The target is a bacterial four-helix bundle protein.

Target sequence: MELVVAVYQATSKFPQNEQYGLTSQLRRAAVSVPANIAEGAARNGSKEFLHFLGIASGSLSELDTLIDLSRQLGYLENTEELNGKIDDVGGLVMGLASSIRRKL

Starting nanobody, numbered sequentially like the target: QVQLQESGGGLVQAGGSLRLSCAASGNIHSINIMGWYRQAPGKEREFVASILSKGDTYYADSVKGRFTISRDNAKNTVYLQMNSLKPEDTAVYYCAVLDITVTGSVGLSLYWGQGTQVTVSS

This is the structural model for those sequences.
């Protein structure tokens, strides 16, 4: 399942009063991941790619934090699949970024 | 939905060579990253090499100069040429594709192959 769709589906059940709170924050972070990877991939040079991978990694950390908060608040149950997708992408991004950093 | 099929693993003596292939079936967007990761027994999965759809390549220090990643965009296939193999290269090698959509909609999908065993004997 696609990561952005997974976050949108998970947040579709949040209370209306979160529309401009947690719902918005989670969806923005989810969109930021592919947007920044694509931006880095389109640029010339390893420094630029590393920069945008760093932004994507930060958005993945934000997703982790806000999903955990959403679970603690009772908005989400059974977040294991979503956490797994985030961790999987995060591990790949971090591994690639570390490799690029050593190349510089 | 994308499916990955790896091939080319096996047993080889130290100093030898192997060529891994990974064919992706299904629709992959123009922005994607194809790569190889490996996992030895008792260790975490580690980055080996990646190649952008535009051709830029990146390598782990441990394989730089010995391994070459390449891709055929027409066939959606990524290759890993592994030369001067060492016993420490022994691992299950996984193909990965990070597929990114930024036109019309924004999306990210990570696909993994099932892995192919590479064993390098001393």
């Amino acid at each position: 399942m696609e990561l952005v769709v997974a976050v949108y589906q998970a947040t579709s059940k949040f209370p209306q009063n979160e529309q401009y709170g947690l719902t918005s924050q989670l969806r923005r972070a989810a969109v930021s991941v592919p947007a920044n990877i694509a931006e880095g991939a389109a640029r010339n040079g390893s420094k630029e790619f590393l920069h945008f991978l760093g932004i994507a990694s930060g958005s993945l950390s934000e997703l982790d934090t806000l999903i955990d908060l959403s679970r603690q608040l009772g908005y989400l149950e059974n977040t294991e699949e979503l956490n797994g997708k985030i961790d999987d992408v995060g591990g790949l991004v971090m591994g690639l970024a570390s490799s690029i950093r050593r190349k510089l | 939905q994308v499916q990955l099929q790896e091939s080319g693993g096996g047993l080889v003596q130290a100093g030898g060579s192997l060529r891994l292939s990974c064919a992706a079936s299904g629709n992959i967007h123009s922005i994607n990253i194809m790569g190889w990761y490996r996992q030895a027994p008792g260790k975490e999965r580690e980055f080996v090499a990646s190649i952008l759809s535009k051709g830029d390549t990146y390598y782990a220090d441990s394989v730089k100069g010995r391994f070459t990643i390449s891709r055929d965009n027409a066939k959606n296939t990524v290759y890993l040429q592994m030369n001067s193999l060492k016993p420490e290269d022994t691992a299950v090698y996984y193909c990965a594709v990070l597929d990114i959509t930024v036109t019309g909609s924004v999306g990210l999908s990570l696909y993994w192959g099932q892995g192919t065993q590479v064993t390098v004997s001393s």

All structures and binding outcomes described here are computed predictions rather than measurements.

## Trial 1: Three loop positions

In the S30R, T57I and T103E variant of the binder, the predicted interaction with the target is essentially preserved. None of the original residues makes a lasting contact, and of the replacements only Ile57 grazes the target, at Lys103. These positions appear peripheral, and the starting sequence remains the working design.

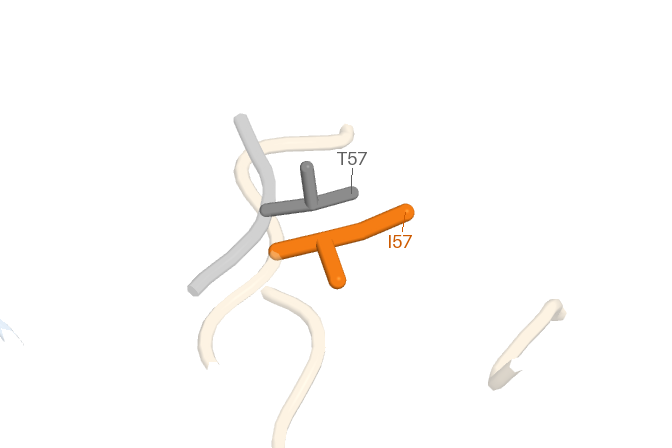
The T57I site, with no target residue near enough to draw; close-ups show old side chains in gray, new ones in orange and target residues in blue. These views use one predicted model apiece and draw its polar contacts as dashes; the description keeps to bonds found in a majority of the models.

## Trial 2: Positions 50, 108 and 110

Combining S50N, L108Y and L110I yields a binder predicted to grip the target far less firmly than the working design. Originally, Ser50 brushes target Leu96, while Leu108 and Leu110 in CDR3 cover a largely hydrophobic surface that includes target Leu3, Val33, Pro34, Val89 and Leu92. The variant has no reliable pose, so the loss cannot be traced to particular contacts, and the mutations are dropped.

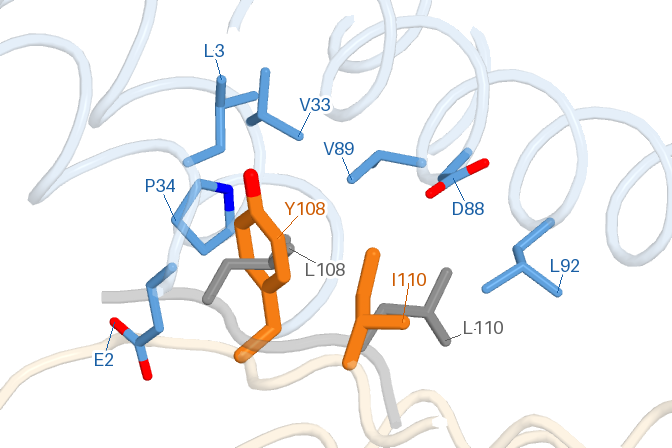
L108Y and L110I with target Glu2, Leu3, Val33, Pro34, Asp88, Val89 and Leu92.

## Trial 3: One change in each CDR

The modelled grip of the H29R, K54N and I100L variant loosens sharply. Position 29 stays off the interface, Asn54 remains marginal, and Leu100 keeps target Pro34 and Ile37 while adding Ala38. Elsewhere, binder Leu108 loses target Leu3 and Val33, and Leu110 loses Leu92. Disturbed CDR3 packing may be responsible, but no mutation can be singled out, and none is kept.

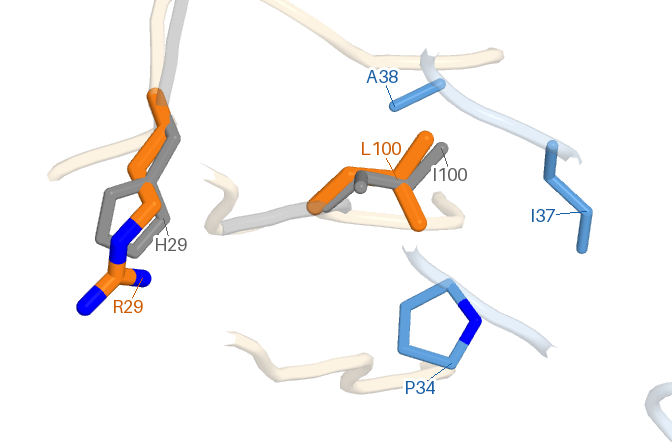
I100L and H29R, with target Pro34, Ile37 and Ala38.

## Trial 4: Position 50

In the S50I variant, the predicted interaction is weakened. Isoleucine packs against target Leu96, which serine only brushes, but binder Phe47 loses that same leucine and Leu110 loses target Leu92. The branched side chain seems to displace existing packing, so Ser50 stays.

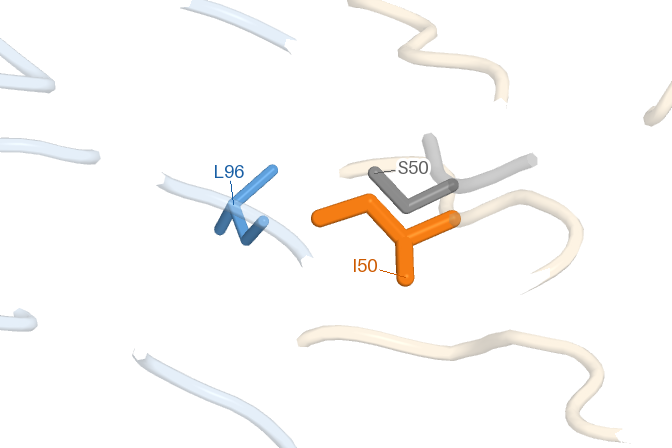
S50I beside target Leu96.

## Trial 5: Positions 58, 107 and 110

Together, Y58I, G107D and L110Y yield a binder expected to hold the target less firmly than the working design. Ile58 lacks the tyrosine's contact with target Leu96. Asp107 hydrogen-bonds to the target's N-terminal backbone but places its negative charge near Glu2, and Tyr110 adds hydrogen bonds to target Met1 and Asp88. Between them, binder Leu108 loses its bond to Glu2 and its packing on Leu3 and Val33. The new bonds apparently fail to offset these costs, and the set is discarded.

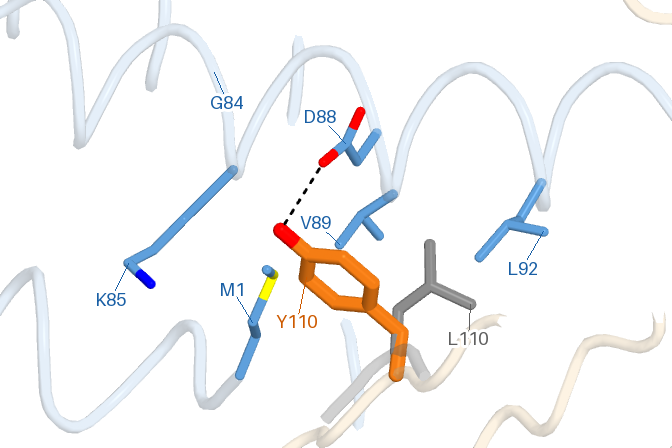
L110Y with target Met1, Gly84, Lys85, Asp88, Val89 and Leu92.

## Trial 6: Positions 57, 58 and 106

The predicted grip of the T57Y, Y58F and V106A variant loosens greatly. Tyr57 only skims target Lys103, and Phe58 retains the tyrosine's packing on target Phe49, Leu96 and Ile100. The smaller Ala106 trades target Val31 for Ala35, while binder Leu108 loses Val33. These modest changes do not readily explain so large a loss. The working design is unchanged.

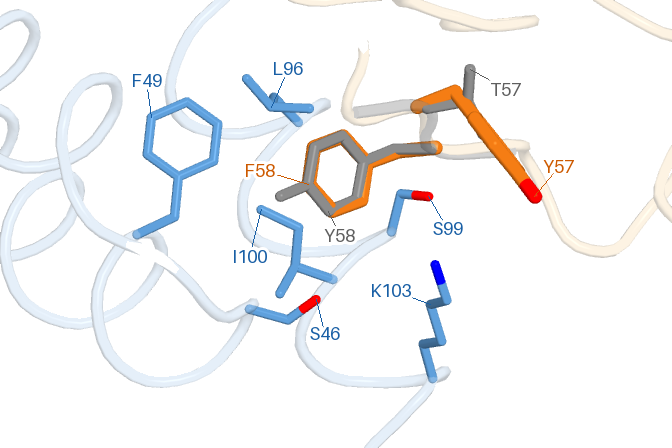
Y58F and T57Y with target Ser46, Phe49, Leu96, Ser99, Ile100 and Lys103.

## Trial 7: Positions 59, 107 and 108

In the Y59F, G107L and L108A variant, the computed interaction is greatly weakened. No dependable pose emerges, so any explanation is tentative. Binder Tyr59 bonds to target Ser99 through its backbone, which phenylalanine could also do. More plausibly, adding bulk at Gly107 or removing the hydrophobic reach of Leu108 unsettles CDR3. None of the mutations is retained.

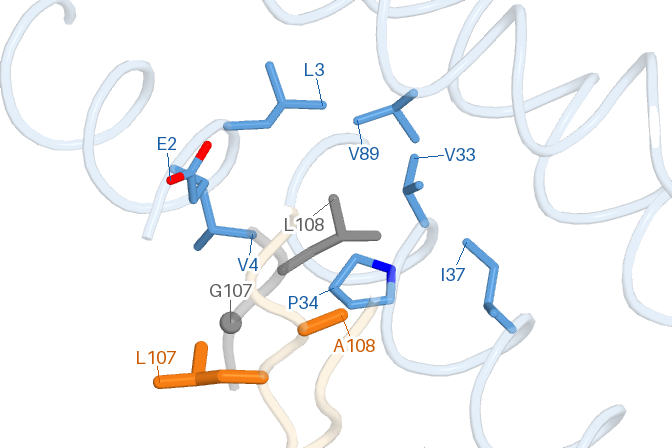
L108A and G107L with target Glu2, Leu3, Val4, Val33, Pro34, Ile37 and Val89.

## Trial 8: Position 107

G107W yields a binder predicted to grip far less firmly than the working design. Glycine lies lightly against target Glu2, Val4 and Pro34, whereas tryptophan packs on Glu2, Val4 and Val5. The added contact does not help, perhaps because the loop needs the small size or backbone freedom of glycine, which stays.

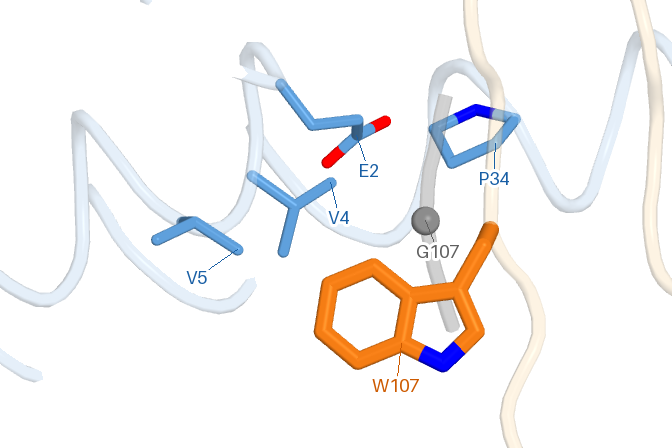
G107W with target Glu2, Val4, Val5 and Pro34.

## Trial 9: Positions 103, 106 and 108

The modelled grip of the T103E, V106I and L108I variant tightens. Position 103 still makes no sustained contact. Ile106 keeps target Val31 and Pro34 and extends to Ala35. Ile108 gives up target Val89 but preserves the backbone hydrogen bonds to Glu2 and Leu3, along with packing on Leu3, Val33 and Pro34. Binder Leu98 also moves from target Ile37 to Leu92. A closer hydrophobic fit is plausible, although no mutation is isolated. All three enter the working design.

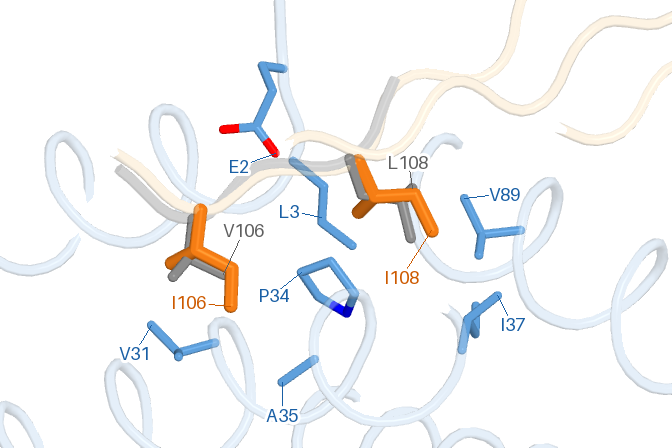
L108I and V106I with target Glu2, Leu3, Val31, Pro34, Ala35, Ile37 and Val89.

## Trial 10: Position 54

In the K54Y variant, the predicted interaction is weakened. In the new working design, Lys54 of CDR2 hydrogen-bonds to the backbone of target Ala41 and Arg43, whereas tyrosine merely brushes Ala41. A flexible donor probably reaches these carbonyls more easily than a rigid ring. A new bond from binder Tyr58 to target Ser46 does not compensate, and Lys54 is kept.

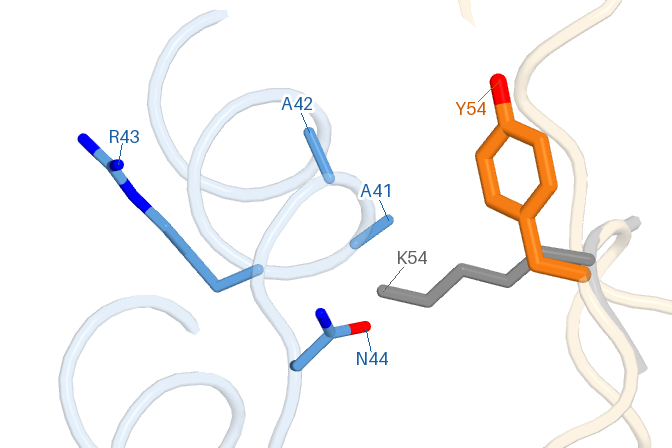
K54Y with target Ala41, Ala42, Arg43 and Asn44.

## Trial 11: Position 52

L52G yields a binder expected to hold on far less firmly than the working design. Leucine rests against target Phe49, while glycine scarcely meets Leu96. The pose shifts, bringing binder Ile33 onto target Leu92 and Leu96 but taking Tyr58 off Phe49 and Ile100. Removing the side chain probably leaves a hydrophobic patch poorly filled, and the mutation is dropped.

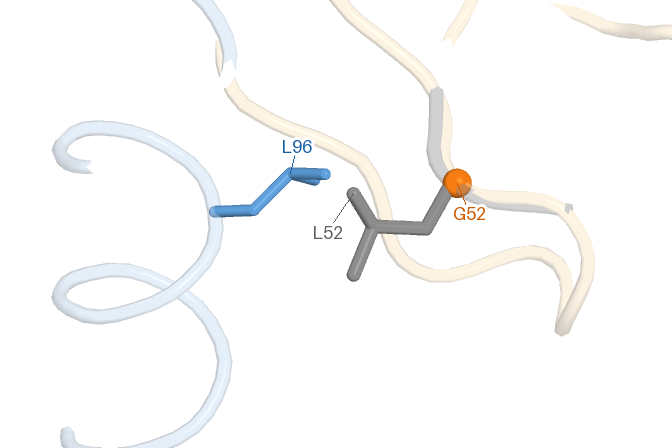
L52G near target Leu96, with the old binder laid onto the new pose.

## Trial 12: Position 96

The predicted grip of the A96P variant neither tightens nor loosens appreciably. At the base of CDR3, proline turns alanine's glancing contact with target Leu92 into packing, and binder Tyr37 gains a hydrogen bond to that residue's backbone. These additions bring no evident benefit, so the working design keeps alanine.

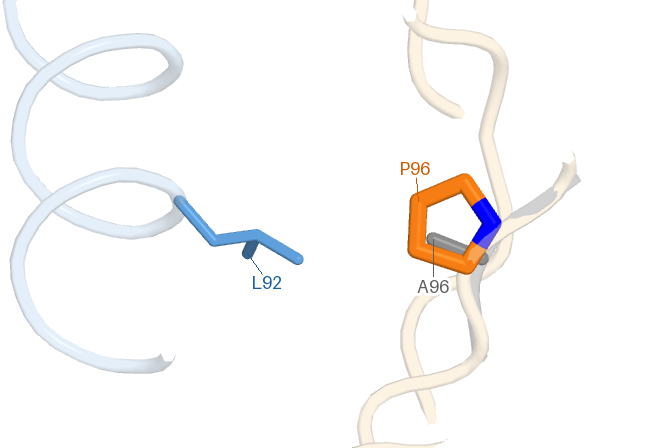
A96P beside target Leu92.

## Trial 13: Position 110

In the L110I variant, the computed interaction is weakened. Leucine packs on target Asp88, Val89 and Leu92, but isoleucine misses Val89. The two are equal in size, so branching nearer the backbone probably suits this surface less well. Leu110 remains.

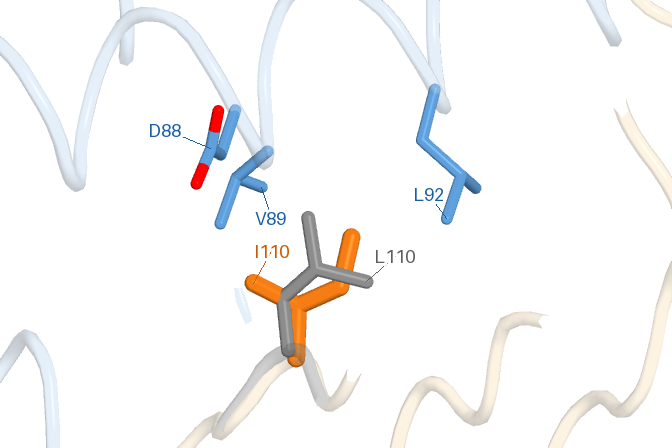
L110I with target Asp88, Val89 and Leu92.

## Trial 14: Position 58

Y58R yields a binder predicted to grip much less firmly than the working design. Arginine keeps target Leu96 and Ile100 and hydrogen-bonds to Ser46, but it loses the tyrosine's packing on Phe49 and approaches the positively charged target Lys103. Lost aromatic contact and charge repulsion probably both contribute, and Tyr58 is retained.

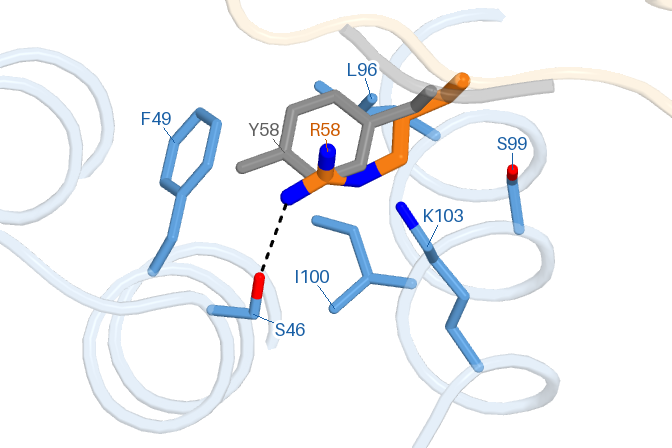
Y58R with target Ser46, Phe49, Leu96, Ser99, Ile100 and Lys103.

## Trial 15: Position 107

The modelled grip of the G107S variant loosens. Serine presses on target Glu2, which glycine only skims, while binder Ile106 loses target Ala35. That even a small side chain carries a cost supports the inference from G107W that this loop prefers glycine. The mutation is discarded.

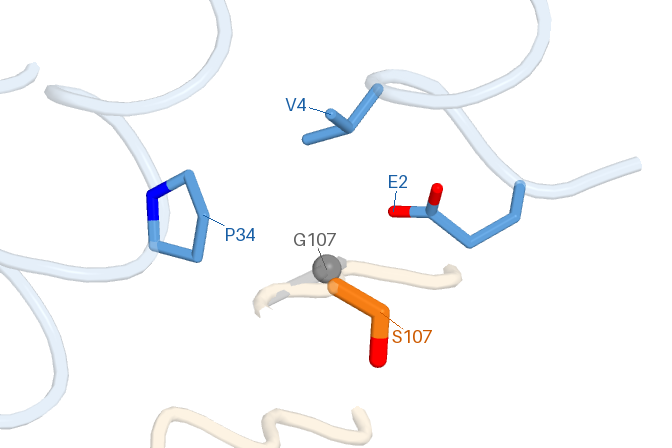
G107S with target Glu2, Val4 and Pro34.

## Trial 16: Position 52

In the L52W variant, the predicted interaction is greatly strengthened. Where leucine packs only on target Phe49, tryptophan spans Ala41, Phe49 and Leu96. The pose shifts: binder Asp56 meets target Ile100, Tyr58 leaves Phe49, and Lys54 loses its bond to Arg43. Binder Ile33 reaches target Leu92 and Leu96, but it also does so in L52G, so the gain more likely comes from the broad indole ring filling this hydrophobic patch. The mutation is adopted.

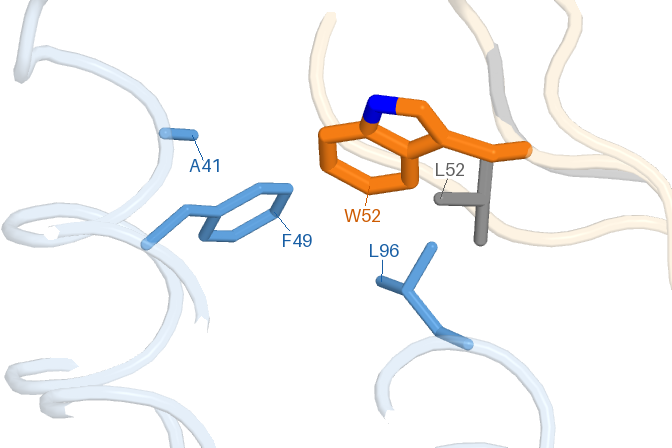
L52W with target Ala41, Phe49 and Leu96, with the old binder laid onto the new pose.

## What the target asks of a binder

The best design overall carries L52W, T103E, V106I and L108I. It is predicted to bind far better than the starting nanobody, with a confidently modelled interface.

Final sequence: QVQLQESGGGLVQAGGSLRLSCAASGNIHSINIMGWYRQAPGKEREFVASIWSKGDTYYADSVKGRFTISRDNAKNTVYLQMNSLKPEDTAVYYCAVLDITVEGSIGISLYWGQGTQVTVSS

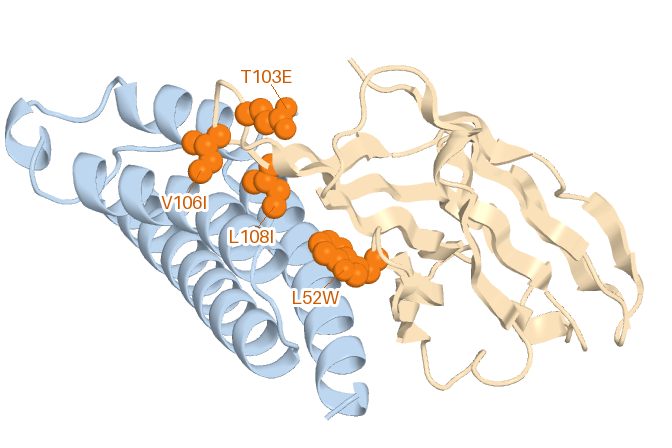
The final complex, with the target in pale blue, the binder in pale orange and the side chains that differ from the start as orange spheres.

The predictions favor well-fitted hydrophobic side chains, above all a large aromatic at binder position 52 to cover target Ala41, Phe49 and Leu96. In CDR3, they favor aliphatic residues: Ile100 and Ile106 around target Pro34, Ile108 on Leu3 and Pro34 with its backbone bonded to the target's N-terminal segment, and Leu110 against Val89. Binder Ile33, Tyr37 and Leu98 cover target Leu92.

Polar contacts complete the modelled interface, with binder Lys54 bonding to the backbone of target Ala41 and Asp56 forming a salt bridge with Lys103. Tyr58 now lies against target Gly95, Ser98 and Arg102.

The predictions argue against any of the tested replacements for binder Gly107, a bulky branched residue at 50, loss of the side chain at 52, tyrosine at 54, arginine at 58 and isoleucine at 110. Additional contacts alone are a poor guide, since several mutations add them and still lower the predicted binding.